# Side chains at the interface of a minibinder and a MerR-type protein

Our target was a bacterial HTH merR-type domain-containing protein.

Target sequence: MVAKPVGGFWNQEPPDAYSDLAAMPQKTRQPSAELHRLSLQELAERTQCTPRTIRFYIARGLLPGPVKAGRGAWYGEEHVRRIEAIRRWQRQGLTLAEIAARLTGNAPPAQLTPTTWWSYAIAPDVVVQVRAGIAPWRLHRILNGLRQLAQHLASEDISGPPAKESDDESTD

Starting binder sequence: QSFSEVAEEAYDLAEELGDEDEQNMAYERYKFGMENPGKPKLFQYIKDLLAEMVADLKARLAQ

Backbone model:
Amino acid sequence: MVAKPVGGFWNQEPPDAYSDLAAMPQKTRQPSAELHRLSLQELAERTQCTPRTIRFYIARGLLPGPVKAGRGAWYGEEHVRRIEAIRRWQRQGLTLAEIAARLTGNAPPAQLTPTTWWSYAIAPDVVVQVRAGIAPWRLHRILNGLRQLAQHLASEDISGPPAKESDDESTD
Amino acid sequence: QSFSEVAEEAYDLAEELGDEDEQNMAYERYKFGMENPGKPKLFQYIKDLLAEMVADLKARLAQ
Repeated sequence: MVAKPVGGFWNQEPPDAYSDLAAMPQKTRQPSAELHRLSLQELAERTQCTPRTIRFYIARGLLPGPVKAGRGAWYGEEHVRRIEAIRRWQRQGLTLAEIAARLTGNAPPAQLTPTTWWSYAIAPDVVVQVRAGIAPWRLHRILNGLRQLAQHLASEDISGPPAKESDDESTD
Repeated sequence: QSFSEVAEEAYDLAEELGDEDEQNMAYERYKFGMENPGKPKLFQYIKDLLAEMVADLKARLAQ
């Protein structure tokens, strides 16, 4: 089973949040820069996330760094808008990799990149595929769940007399 | 503490708090670090972010 859904509910979403950054008037060099200058802490408070999340977005390439590096670093409204867009897309279920692709305007091309999958037969008629190289603690949790499911499926075979030979109509 | 261990600790602590956003962010940080093995400064930076996350989550649990 593929672990990631394909296509789906987020397609065709308008990219207006990024058009806002491009549409910002360039004539605004106001003396009110203090009203638009945010510290990292103020940016975090304004966008309801932690400073470490903002730093990660920058390191991940989703958000530009501060306008001035070092002591006196500050952030502007464009950072606020970008963070709000990122968080909206995360709430819609996109991974940060998918968000990064949208921010660059590059849909990921179809690539023939080989991936390795481990197959686990948990019943005579059920196989689950898990991608190789996932986090060890995630693999452990997945395997524990698969073991429990395998035990459950085996108990159904033992727990009662055979029903009709029709397909098991149980829902997932 | 290795990179994988600190990421797992952050993930587990976030789960204990019921904080799905932090759970997801621990995993996203792990993935990004593992996807960039040739960038040791970035890798260490992400590890440091995960360690900070662990400290914050432990403080929240101690309340």

Everything said here about binding comes from computed structures, and none of it was measured.

## The Ala59 and Trp137 patches and the binder's loop

We began with Y45D, in the binder's third helix, and predicted affinity was far lower than for the starting design. Tyr45 had rested against the target's Ala59, whereas the aspartate mutant had no reliably modelled binding position. A short, charged side chain was probably a poor partner for alanine's methyl group.

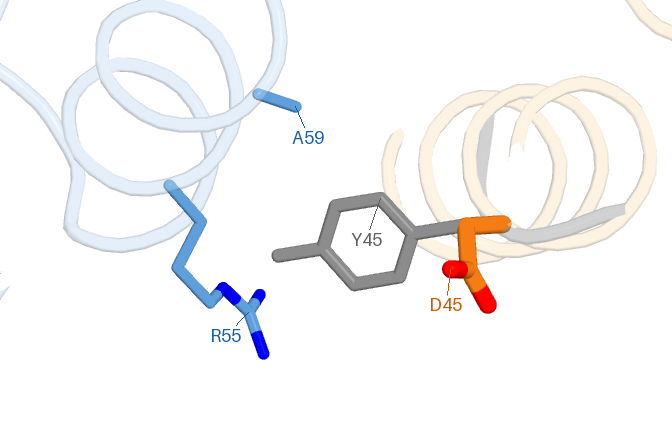
Y45D near Arg55 and Ala59, overlaid on the earlier pose, with the old side chain gray, the new one orange and target residues blue. Dashes in these pictures mark polar contacts in a single prediction; only those that persist from model to model count as bonds in the text.

With A7V, in the first helix, predicted affinity was about the same. Valine lay against the target's Trp137, as alanine had, but the binder shifted. Its Glu35 gained a salt bridge to target Arg60, while its Tyr27 and Ile46 lost contact with target Arg138 and Phe56, respectively. Those changes may have offset each other, and we kept alanine.

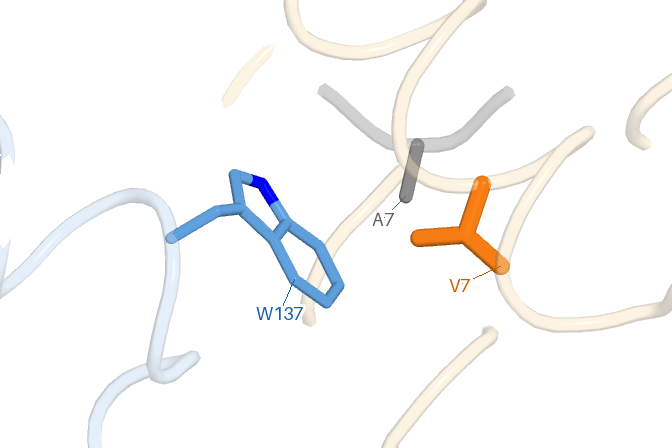
A7V beside the target's Trp137.

The loop substitution P37A gave higher predicted affinity. Neither proline nor alanine touched the target steadily, and some packing by the binder's Tyr11, Tyr27 and Tyr30 was actually lost, so the contacts did not explain the gain. Removing proline's backbone constraint may have let the loop settle differently. This mutant became the best design so far.

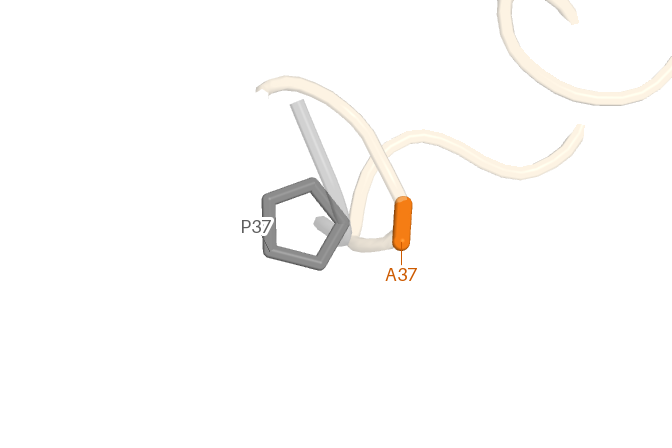
P37A, with the old binder overlaid on the new pose and no target residue close enough to draw.

On that background, L57F lowered predicted affinity. Leu57, in the third helix, had made no lasting contact with the target, and phenylalanine only grazed target Arg52. Perhaps the ring added bulk without finding a surface to cover. Leucine stayed.

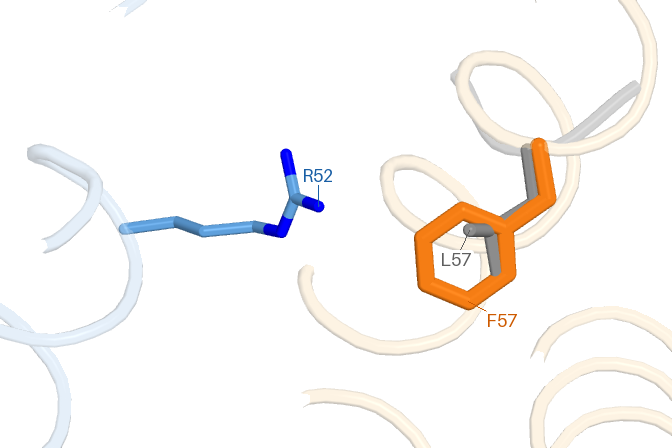
L57F near target Arg52, with the old binder overlaid on the new pose.

## The Phe56 face and its surroundings

Next came R29M, in the second helix, and predicted affinity was far higher. Arg29 had hydrogen-bonded to the target's Thr53 and leaned on its Phe56, but in the starting design it had also held a positive charge close to target Arg52. Methionine gave up the hydrogen bond and packed against both Phe56 and Arg52. The likely lesson was that a flexible, neutral chain could cover this surface without repelling the arginine.

The effects spread, too. The binder's Asp21 gained a salt bridge to target Arg91, its Met25 reached target Tyr57, and its Tyr27 traded target Ile134 for Arg138. We carried R29M forward with P37A as the best design so far.

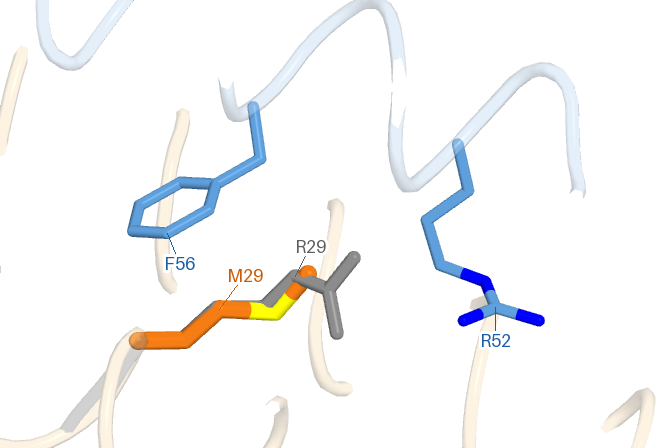
R29M beside target Arg52 and Phe56, with the old binder overlaid on the new pose.

Back in the loop, K39N left predicted affinity essentially unchanged. Neither lysine nor asparagine had a steady partner on the target, which may be why removing this charge mattered so little. We kept lysine.

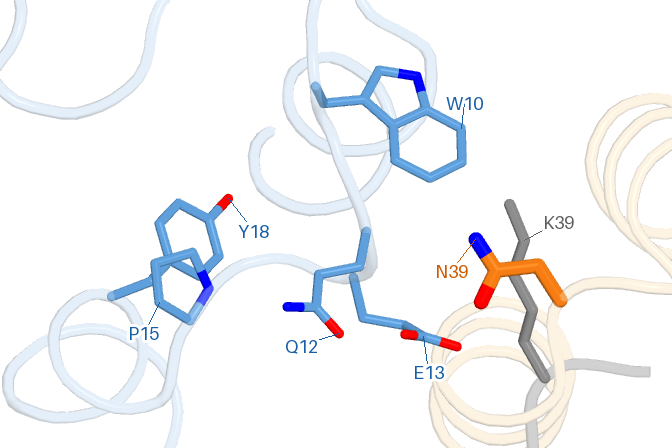
K39N with the target's Trp10, Gln12, Glu13, Pro15 and Tyr18.

We returned to binder position 45 with Y45K, and predicted affinity was similar to that of the best design so far. Lysine only brushed target Ala59, where tyrosine had packed. The binder's Met29 and Leu49 also lost contact with target Arg52, and its Tyr27 with target Arg138.

We kept tyrosine, though a ring was apparently not essential. Lysine's long hydrocarbon stem, or its opposite charge, might explain why it fared differently from aspartate, although aspartate had been tried in the starting design.

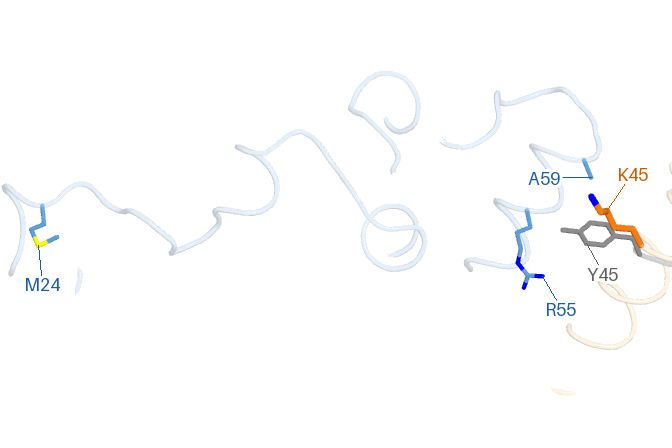
Y45K near the target's Met24, Arg55 and Ala59.

For F32Y, in the second helix, predicted affinity barely moved. Phe32 had lain across the target's Phe56, Ala59 and Arg60, and tyrosine held on to Phe56 and Arg60 but not Ala59. The shared ring presumably did most of the work, so the hydroxyl brought no evident benefit and phenylalanine remained.

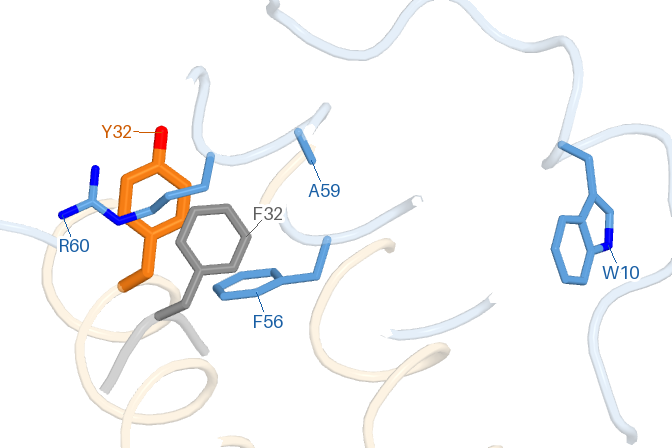
F32Y among the target's Trp10, Phe56, Ala59 and Arg60.

## Around Arg141, Arg52 and Arg55

E15L, in the first helix, also gave comparable predicted affinity. Glu15 had formed a salt bridge with target Arg141, which leucine hardly reached. That bridge seemed dispensable, possibly because the binder's Asp12 paired with the same arginine. The substitution was not carried forward.

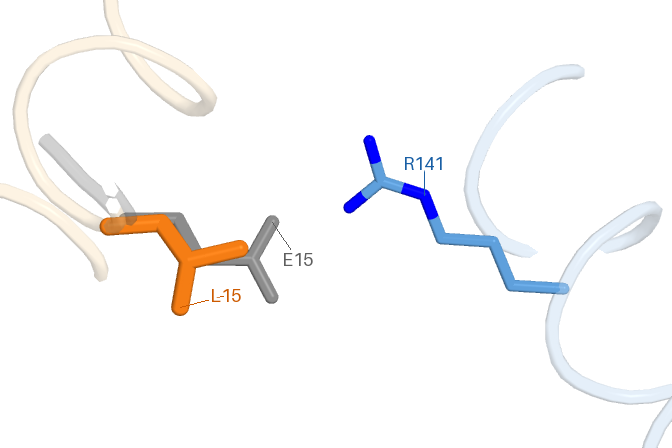
E15L beside the target's Arg141.

With E22W, in the second helix, predicted affinity was far lower. Glu22 had made a salt bridge to target Arg52, and with tryptophan there, no dependable pose emerged. This substitution both removed a complementary charge and introduced a large ring, and either could have been responsible. Set beside E15L, it suggested that glutamates facing arginines were not all equally easy to replace. Glu22 stayed.

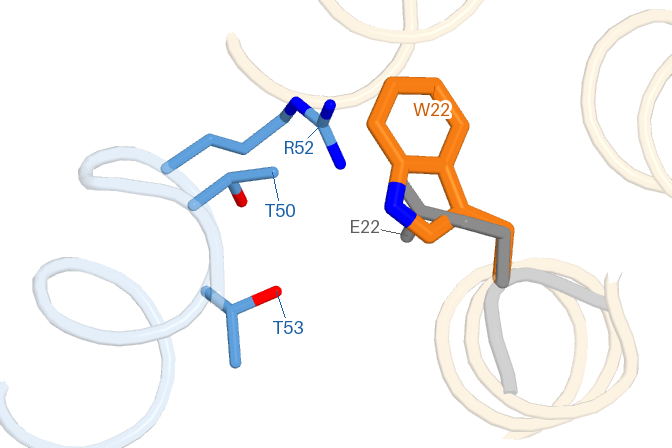
E22W near target Thr50, Arg52 and Thr53, overlaid on the earlier pose.

Moving to the third helix, K41M made no appreciable difference to predicted affinity. Methionine, like lysine, formed no persistent contact with the target. A nonpolar side chain apparently had little to offer without a surface to lie against, and we set it aside.

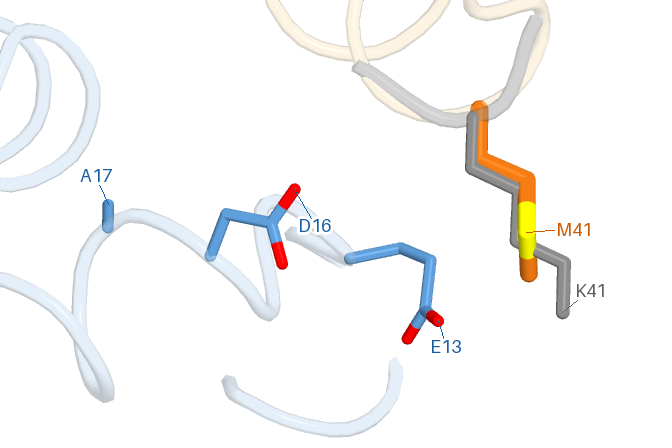
K41M with the target's Glu13, Asp16 and Ala17.

Predicted affinity was again about level for Y45F. Phenylalanine sat against target Ala59 just as tyrosine had, suggesting that the hydroxyl contributed little. Tyrosine remained, but either ring or the long lysine chain now seemed acceptable at this binder position, leaving the short, acidic aspartate as the exception.

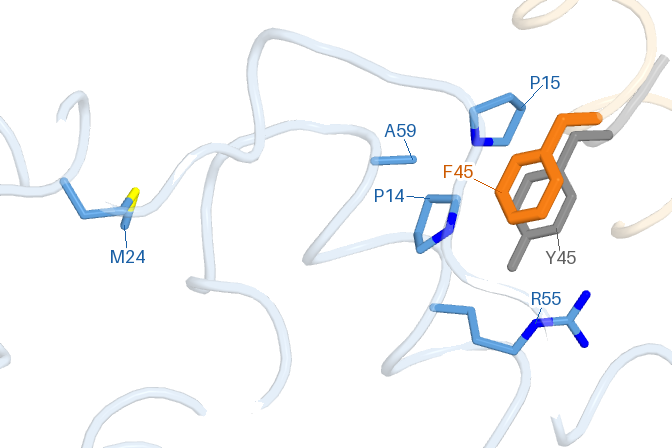
Y45F near the target's Pro14, Pro15, Met24, Arg55 and Ala59.

One residue along, I46K gave much lower predicted affinity. Ile46 had packed against the target's Phe56, and the lysine mutant could not be placed on the target with confidence. Putting a charge into this nonpolar patch was probably costly, and it may also have disturbed the packing of the binder's own helices. We retained isoleucine.

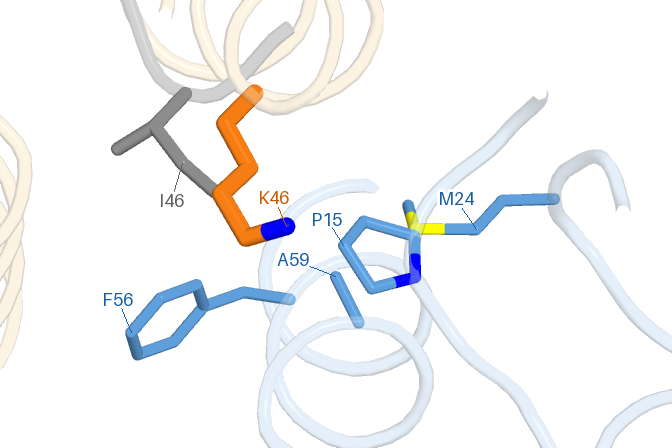
I46K near target Pro15, Met24, Phe56 and Ala59, overlaid on the earlier pose.

Farther along that helix, E52D left predicted affinity much as it was. The binder's Glu52 had formed a salt bridge with target Arg55, while the shorter aspartate lay against target Arg52 and paired with it instead. With both arginines within reach, the acid seemed able to change partners at little cost. We kept glutamate.

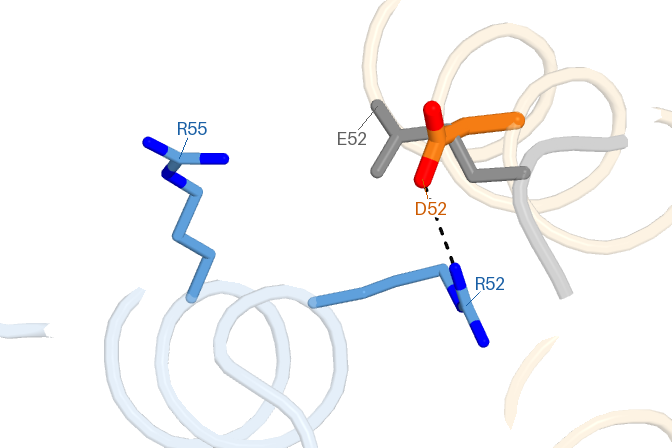
E52D with the target's Arg52 and Arg55.

## Along the binder's third and first helices

K41Q produced no clear change in predicted affinity. Lys41 had lacked a steady partner, and glutamine made only glancing contact with the target's Met1. Charged, nonpolar and neutral polar side chains had now fared alike, as one would expect for a position contributing little to the interface. Lysine stayed.

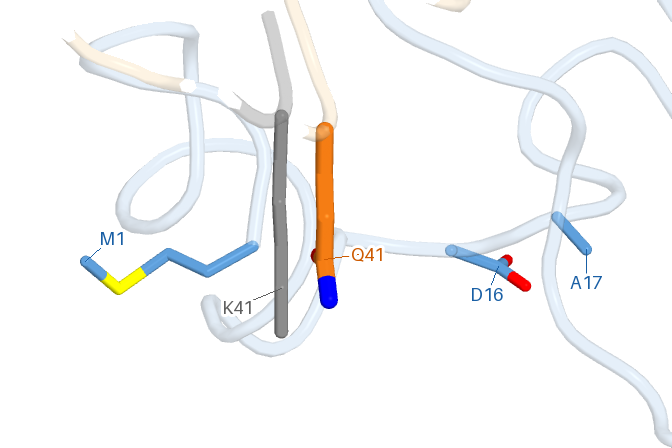
K41Q with the target's Met1, Asp16 and Ala17.

With L49I, predicted affinity held roughly steady. Both isomers packed against the target's Arg52, Arg55 and Phe56, although the binder's Met29 lost its contact with Arg52 in the mutant. Nonpolar bulk seemed to matter more here than the exact branching, and we kept leucine.

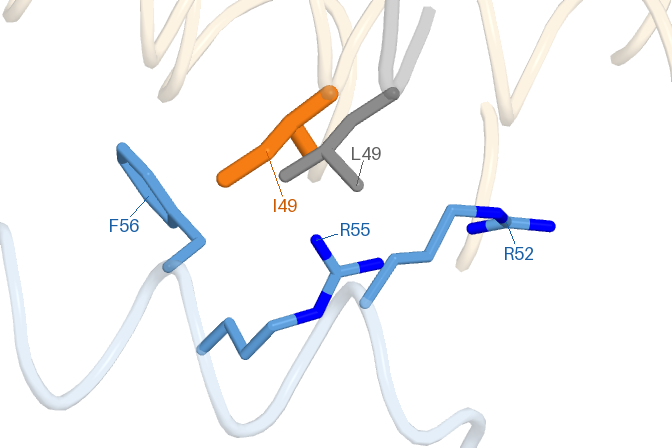
L49I against the target's Arg52, Arg55 and Phe56.

The L42K mutant had about the same predicted affinity as the best design so far. Leucine and lysine each just skimmed target Ala59. Elsewhere, the binder's Tyr27 left target Arg138 for Ile134 and hydrogen-bonded to the backbone of target Gly133, while its Tyr30 lost contact with target Ala135. Lysine was probably tolerated here, unlike at position 46, because this site lay at the rim of the interface. It was not adopted.

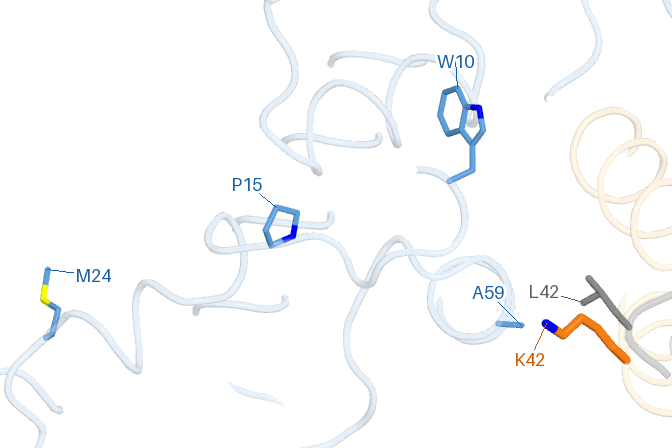
L42K near the target's Trp10, Pro15, Met24 and Ala59.

In the first helix, D12F left predicted affinity practically unaltered. Asp12 had formed a salt bridge with target Arg141, whereas phenylalanine packed against both Arg141 and Trp137. The new ring contacts may have made up for the lost charge pair. Aspartate remained.

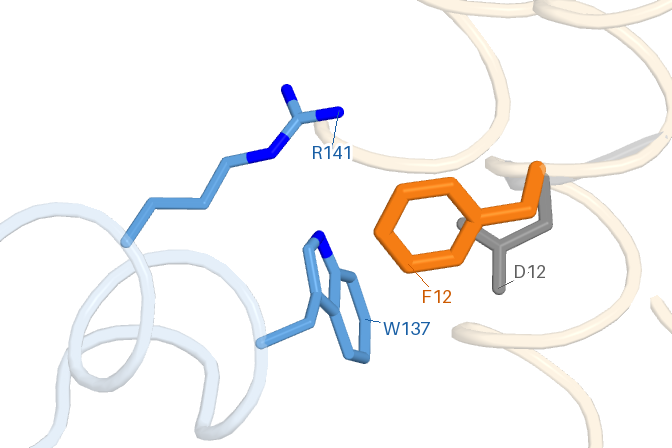
D12F beside target Trp137 and Arg141, with the old binder overlaid on the new pose.

## What this target wants from a binder

The best design overall carried P37A and R29M. Its interface was modelled with confidence, and its predicted affinity was far higher than that of the starting design.

Final binder sequence: QSFSEVAEEAYDLAEELGDEDEQNMAYEMYKFGMENAGKPKLFQYIKDLLAEMVADLKARLAQ

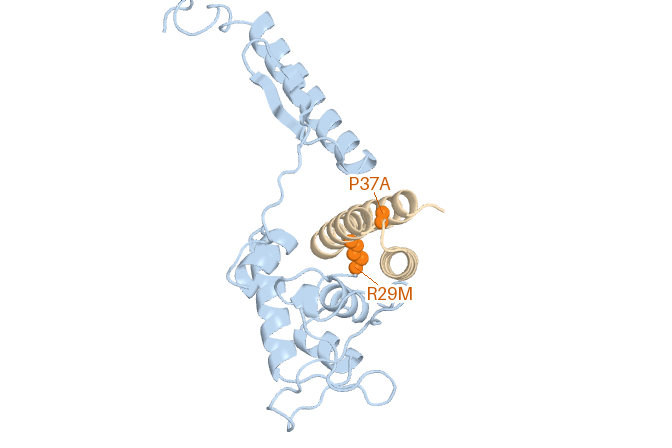
The whole final complex, with the target pale blue, the binder pale orange and the side chains that differ from the start as orange spheres.

The predictions favored a nonpolar cluster around the target's Phe56, supplied by the binder's Met25, Met29, Phe32, Ile46 and Leu49. Methionine in place of arginine at position 29 gave the largest predicted gain. Position 32 accepted phenylalanine or tyrosine, position 49 leucine or isoleucine, and position 45, beside target Ala59, either of those rings or lysine. Away from the contacts, alanine was preferred to proline at position 37.

Around that cluster, the models placed binder acids opposite target arginines: Glu22 and Asp56 with Arg52, Glu52 with Arg55, and Asp21 with Arg87 and Arg91. The binder's Glu28 hydrogen-bonded to the backbone of target Leu96. A second patch brought the binder's Tyr11, Tyr27 and Tyr30 against target Trp137, though those tyrosines were never substituted. Nearby, either Asp12 or Glu15 could individually give up its salt bridge to target Arg141 at little predicted cost.

Above all, the predictions argued against arginine at binder position 29, tryptophan in place of Glu22, aspartate at 45 and lysine at 46, and less strongly against phenylalanine at 57. They favored neutral packing over the target's Phe56, with negative charge toward the arginines around it.